# Substitutions in a nanobody against a Lactobacillaceae N-acetyltransferase

The target was an N-acetyltransferase from Lactobacillaceae: MLVKYRKDYEKVAMGLLSFIPDFKDLIHLQTEMQWYQSTEDHQLLLWRQGDGDFCGIIGIEVGSDFILLHHDSLSPEERTAANQYQMLDELAALYPKQRVMGTLEMAPIIGAWERNRDKQPTTTNHH

The starting nanobody, numbered sequentially rather than by an antibody scheme, was: EVQLVESGGGLVQPGRSLTLSCAASGFTVSNYFMGWYRQAPGKQRELVALILMALTLYADSVKGRFTISRDNAKNSIYLQMNSLRPEDTALYYCAKDGGSLSLDSVSDVDYWGQGTQVTVSS

Predicted starting complex, target first:
């Protein structure tokens, strides 16, 4: 389940982003956290299964016609294709009028997710 | 109740190594900034190292010599201290950070351990 970022999630959000190599540097990570707080169009969404601990995070930019995925991270123990696709399916469901796109770095993840959705159009597109 | 129990301190010669341990109870260490602080006689308590998931931070004076780590199965953090120097002599505290982090402020510590003494004799 995707949950909107709140200030009391700041440290968990930073921890989940720190699995991204560029964000093992605290200064870079703090700068990026400020970017996500600079406007309502820049958003962090935390992900959890049921009522468990947060184990994923996505960073997005919201446009009128698109959602641009900037960052996507799962904790190592939860880093599976199924969880990755479920998290992106939930994102798409939140923004049914926008196309989900990726930055250059995110393009492989978006491509894999789209191919998986196309193979299972009747039952799995919204898991 | 939150508890932090440090161990592994002692008297060592310069150039030797020690490993400090901190066993935590009452919370999950992987969900918080956890850290080691130290206080030498007559000095203020200072940050040594922090860990949150893959994020680590070290004081400049210990970079390259000290390594913080975590064992989630034991709900514990560790400080590997190599190439110890007399100026590393201090009472070392395990700490749980309180949940807010700003770019320019001292970390808000919720809970401190009792401390473990490290003495590096010249």

All structures and binding effects described here were computed, and none was measured in an experiment.

## S100I

The first mutant carried S100I in the nanobody's CDR3, and predicted binding was essentially unchanged. Isoleucine offered more hydrophobic surface than serine, but neither version could be placed reliably on the target, so there were no contacts to compare. The starting design remained the parent sequence.

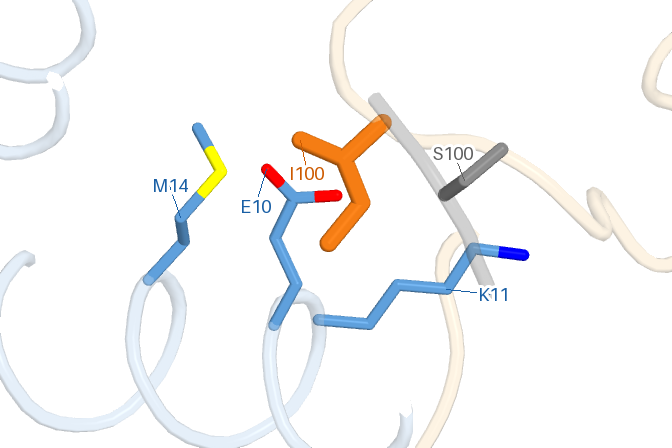
S100I near target E10, K11 and M14, with the old binder laid onto the new pose; the old side chain is gray, the new one orange and target residues blue. Dashes in these pictures mark polar contacts in a single prediction; the description keeps to bonds found in a majority of the models.

## A54S and L55Y

Together, A54S and L55Y in CDR2 were expected to reduce affinity. They added two hydroxyl groups and an aromatic ring to the loop, but the binding geometry stayed uncertain and offered no explanation. Neither was kept.

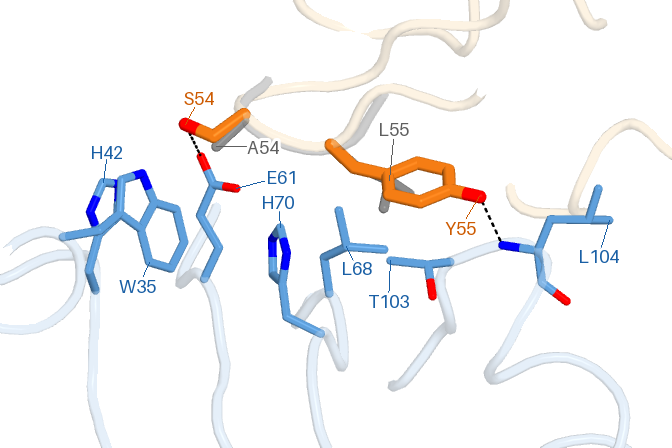
A54S and L55Y near target W35, H42, E61 and H70, with the old binder laid onto the new pose.

## F33L

With F33L in CDR1, predicted binding was far stronger. The nanobody now adopted a well-defined pose, with L33 resting against K11 on a target helix. Leucine may have fitted beside the lysine's hydrocarbon stem more easily than a rigid phenyl ring did. This mutant became the parent sequence.

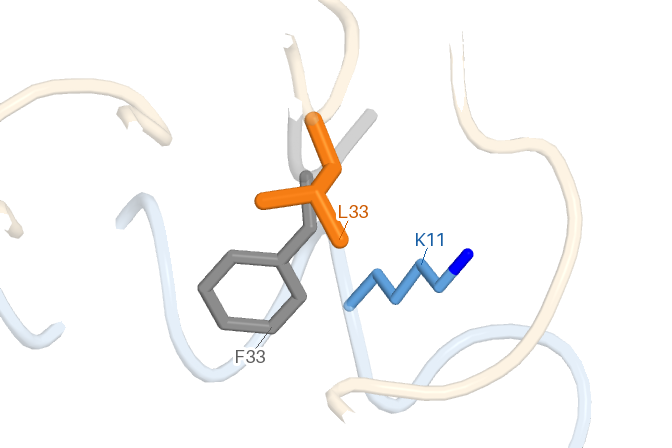
F33L beside target K11.

## Y32D and M53E

Combining Y32D in CDR1 with M53E in CDR2 was computed to be highly unfavorable. Y32 had made no consistent contact, whereas M53 had lain against a nonpolar helical patch of target V12, G15, L16 and F19. With both acids present, the defined pose disappeared. Burying a charge there may have been costly in this setting, although the two effects could not be separated. The mutant was dropped.

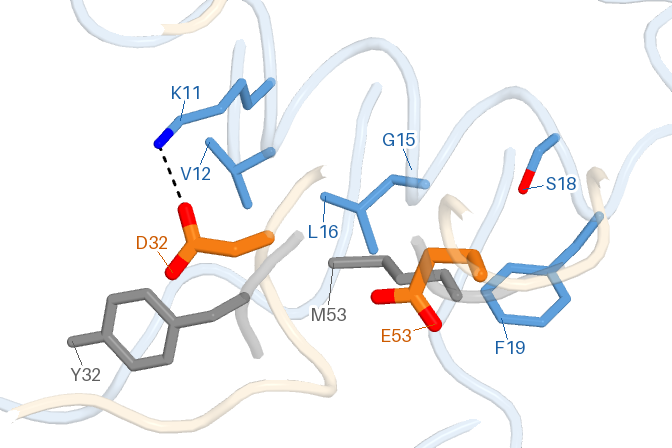
Y32D and M53E with target K11, V12, G15, L16 and F19.

## Y32D and L55A

Pairing Y32D with L55A in CDR2 was expected to enhance affinity. Unlike the tyrosine, D32 formed a salt bridge with target K11. L55 had touched target L26 and made a backbone hydrogen bond to S18, while the smaller A55 sat against target K24 and L26.

The pose also shifted. Nanobody L52 left target K11 and gained M14 and L26, and T56 gained a backbone hydrogen bond with target K24. Nanobody N31 lost its hydrogen bond to target D53, and M53 lost contact with target V12. Both the charge pair and the reduced bulk could have helped, and both substitutions entered the parent sequence.

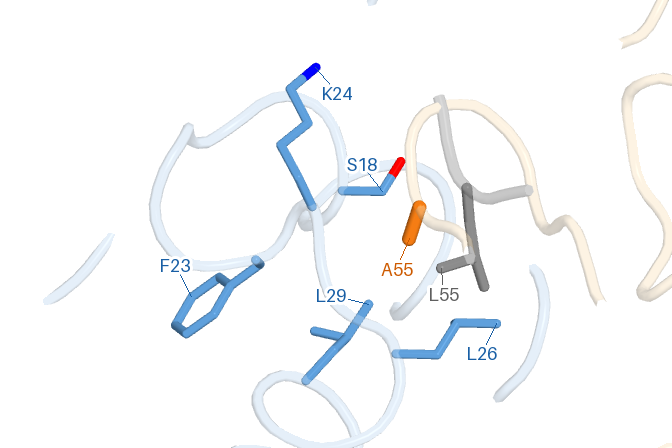
L55A among target S18, F23, K24, L26 and L29.

## A55W

Predicted binding became much weaker with A55W. Alanine had fitted against K24 in a target loop and L26 in the adjoining helix, but tryptophan left no dependable pose. Its large indole ring probably could not fit that space, so alanine stayed.

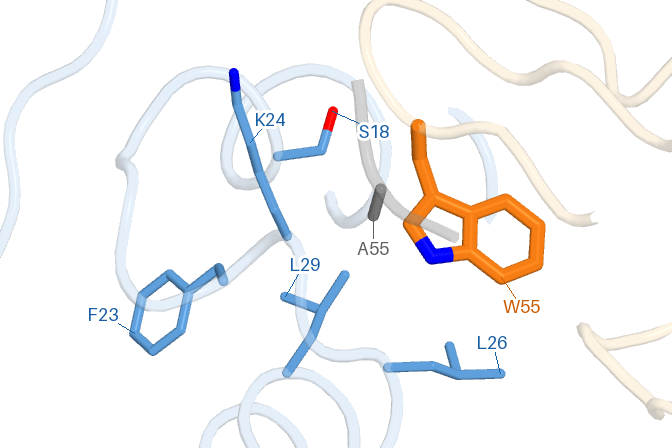
A55W among target S18, F23, K24, L26 and L29.

## L52R and L103D

L52R in CDR2 and L103D in CDR3 were together expected to reduce affinity sharply. L52 had covered target M14, G15 and L26, and L103 had met target L26 and Q30. The mutant had no clear placement, plausibly because charged groups are poor replacements in largely hydrophobic contacts. Either substitution could have been responsible, and both leucines were retained.

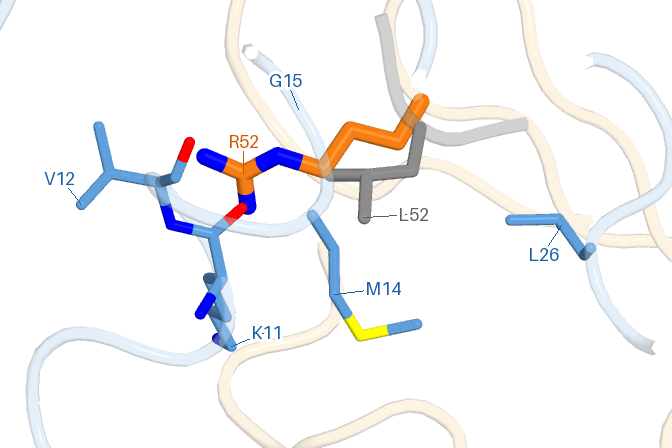
L52R with target K11, V12, M14, G15 and L26.

## T56R

The CDR2 substitution T56R was computed to be about neutral. Threonine and arginine made the same backbone-to-backbone hydrogen bonds with target K24 and L26. Because those bonds did not involve the side chain, the position could apparently accept a much longer, charged residue. The parent sequence kept T56.

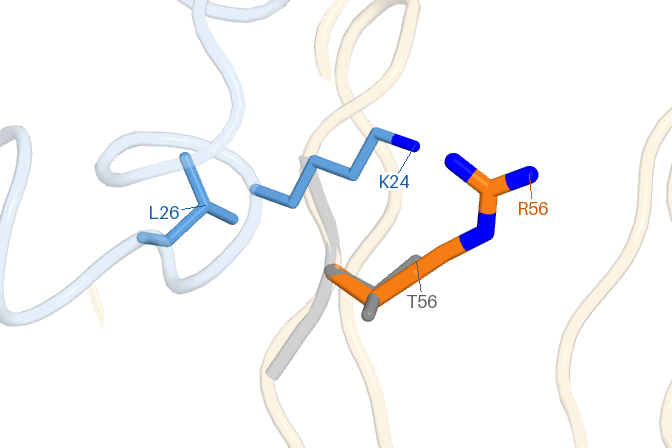
T56R alongside target K24 and L26.

## L57Y

L57Y, also in CDR2, left predicted binding about where it was. Tyrosine lay against target L26 and I27 as leucine had, suggesting that either could cover this hydrophobic spot. Nanobody L103 picked up a contact with target I27 without evident benefit, and the parent sequence stayed the same.

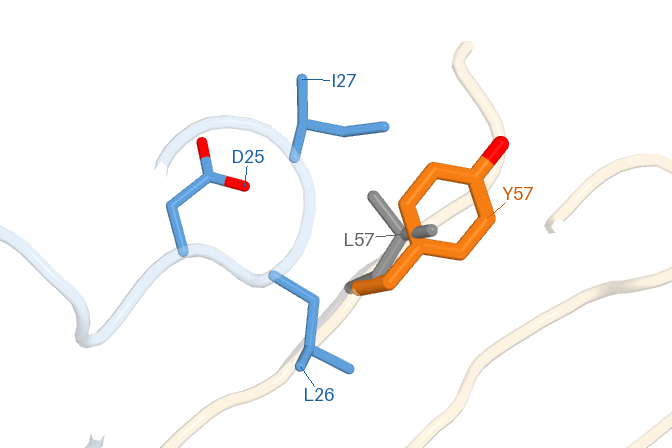
L57Y beside target D25, L26 and I27.

## M53E and L57Y

When M53E and L57Y were made together, predicted binding was stronger. E53 kept methionine's contacts with target G15 and F19, and Y57 kept leucine's with L26 and I27. Elsewhere, nanobody L103 traded target L26 for I27, and L52 lost target G15.

Since L57Y alone had been neutral, the gain pointed to glutamate, by itself or in concert with tyrosine. No new salt bridge or hydrogen bond appeared, however, and the contacts did not explain the improvement. Both substitutions were carried forward.

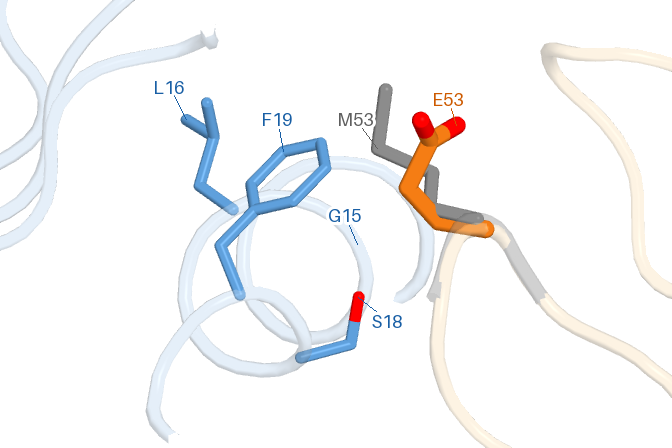
M53E with target G15, L16, S18 and F19.

## L52D and G98M

A mutant with L52D in CDR2 and G98M in CDR3 was computed to be strongly unfavorable. L52 had nestled against target M14 and L26, while G98 had only grazed target K11. Afterward, no reliable pose remained. An aspartate between hydrophobic residues was one likely cause, though methionine could also have crowded or stiffened CDR3. Neither was adopted.

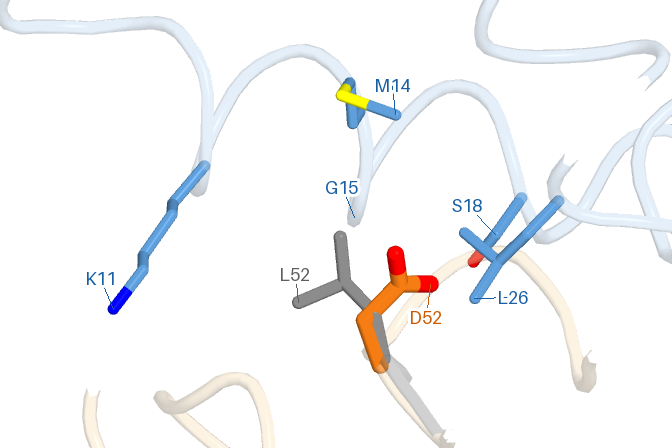
L52D near target M14, G15 and L26, with the mutant laid onto the earlier design's pose.

## Y57V and G99Y

Y57V combined with G99Y in CDR3 gave weaker predicted binding. Valine still reached target L26 and I27, and Y99 lay against target E10, where glycine had merely brushed K11. Valine may have covered less surface, or CDR3 may have needed glycine's flexibility, but the contacts did not settle the matter. The parent sequence was unchanged.

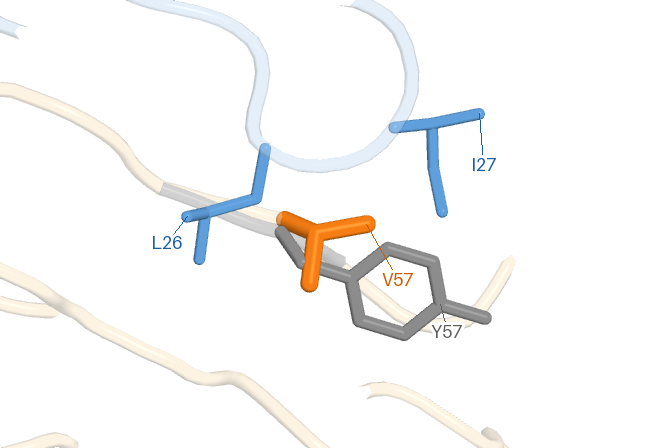
Y57V beside target L26 and I27.

## E53G and A55F

The CDR2 pair E53G and A55F was expected to reduce affinity greatly. Glycine removed the side chain that had met target G15 and F19, while phenylalanine added bulk where alanine had met K24 and L26. The nanobody lost its defined placement. Crowding would agree with the A55W result, although lost packing at position 53 could have contributed. Both were discarded.

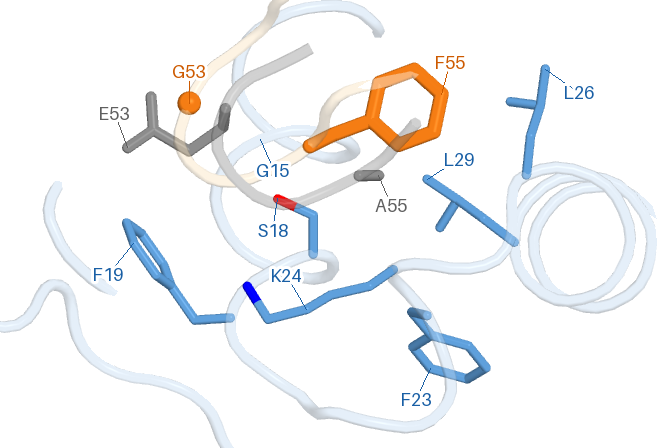
E53G and A55F with target G15, F19, K24 and L26.

## D32Y and Y57L

Restoring two starting residues through D32Y and Y57L made predicted binding far weaker. L57 still touched target L26 and I27, though nanobody L103 lost I27. Y32 made no lasting contact, so the salt bridge to target K11 vanished. That lysine also lost its backbone hydrogen bond from nanobody D97 and its potentially repulsive proximity to nanobody K96.

Leucine and tyrosine had earlier been interchangeable at position 57, making the loss of D32 the likelier cause. The parent sequence kept D32 and Y57.

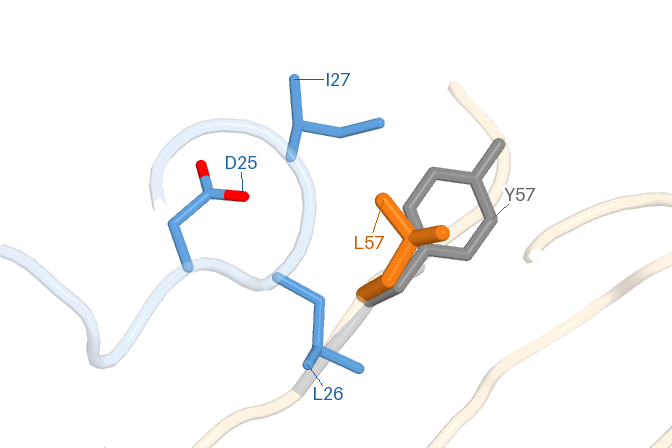
Y57L beside target D25, L26 and I27.

## A55L

On its own, A55L was computed to be very unfavorable. Alanine's fit against target K24 and L26 gave way to an uncertain pose. Leucine had been accommodated in the F33L mutant, before the pose shifted, so the later arrangement seemingly left it less room. This might also explain the result for Y32D with M53E, which had been tested while L55 was still present. Alanine was retained.

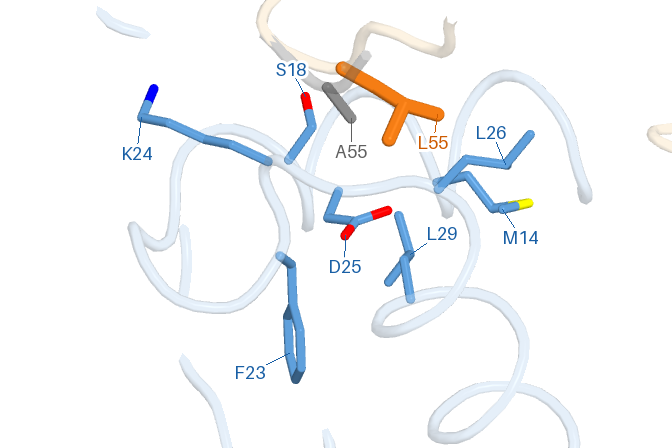
A55L among target S18, F23, K24, L26 and L29.

## A54D and A55S

Predicted binding was weaker with A54D and A55S in CDR2. D54 preserved alanine's backbone hydrogen bond to target S18 and its packing against S18 and F19. S55 kept target L26, lost K24 and hydrogen-bonded to the backbone of F23, while nanobody L52 regained target G15. The new bond may not have repaid the cost of stripping water from two polar side chains. Neither substitution was kept.

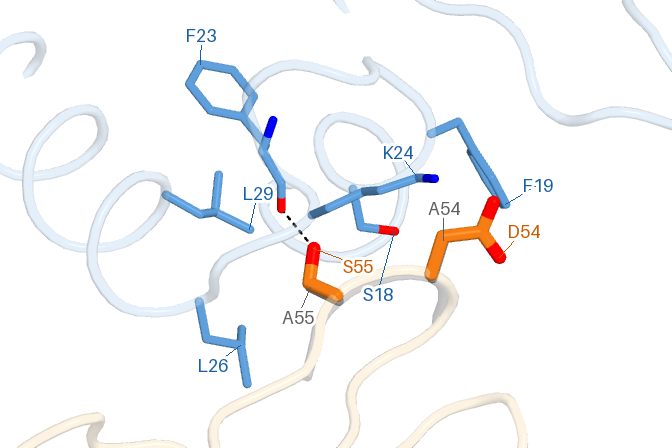
A54D and A55S with target S18, F19, F23, K24 and L26.

## The resulting design

The best design carried Y32D, F33L, M53E, L55A and L57Y, and its predicted binding was far stronger than that of the start, with a well-defined interface.

Its sequence was: EVQLVESGGGLVQPGRSLTLSCAASGFTVSNDLMGWYRQAPGKQRELVALILEAATYYADSVKGRFTISRDNAKNSIYLQMNSLRPEDTALYYCAKDGGSLSLDSVSDVDYWGQGTQVTVSS

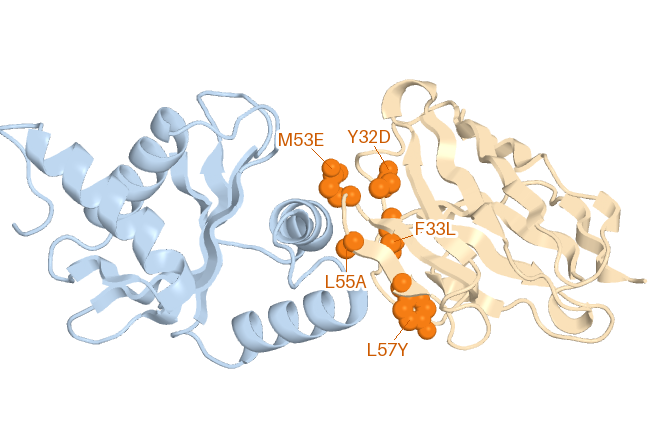
The whole final complex, with the target pale blue, the nanobody pale orange and side chains that differ from the start as orange spheres.

## What the predictions favored

Around target K11, the predictions favored leucine over phenylalanine at nanobody position 33 and an aspartate at 32 to form a salt bridge. CDR3 added a backbone hydrogen bond from D97 to the same lysine, along with packing from L101 against target E10 and M14 and from L103 against target I27 and Q30.

CDR2 carried much of the interface. The preferred loop had a hydrophobic leucine at 52 against target M14 and L26, glutamate at 53 over G15 and F19, and small, nonpolar alanines at 54 and 55. Position 56 bonded through its backbone and accepted threonine or arginine, while tyrosine or leucine at 57 covered target L26 and I27.

The clearest thing to avoid in this pose was bulk at position 55. The predictions also disfavored mutants that put charge at 52 or 103, made 54 and 55 polar, or replaced the glycines at 98 or 99, although those cautions rested on paired substitutions.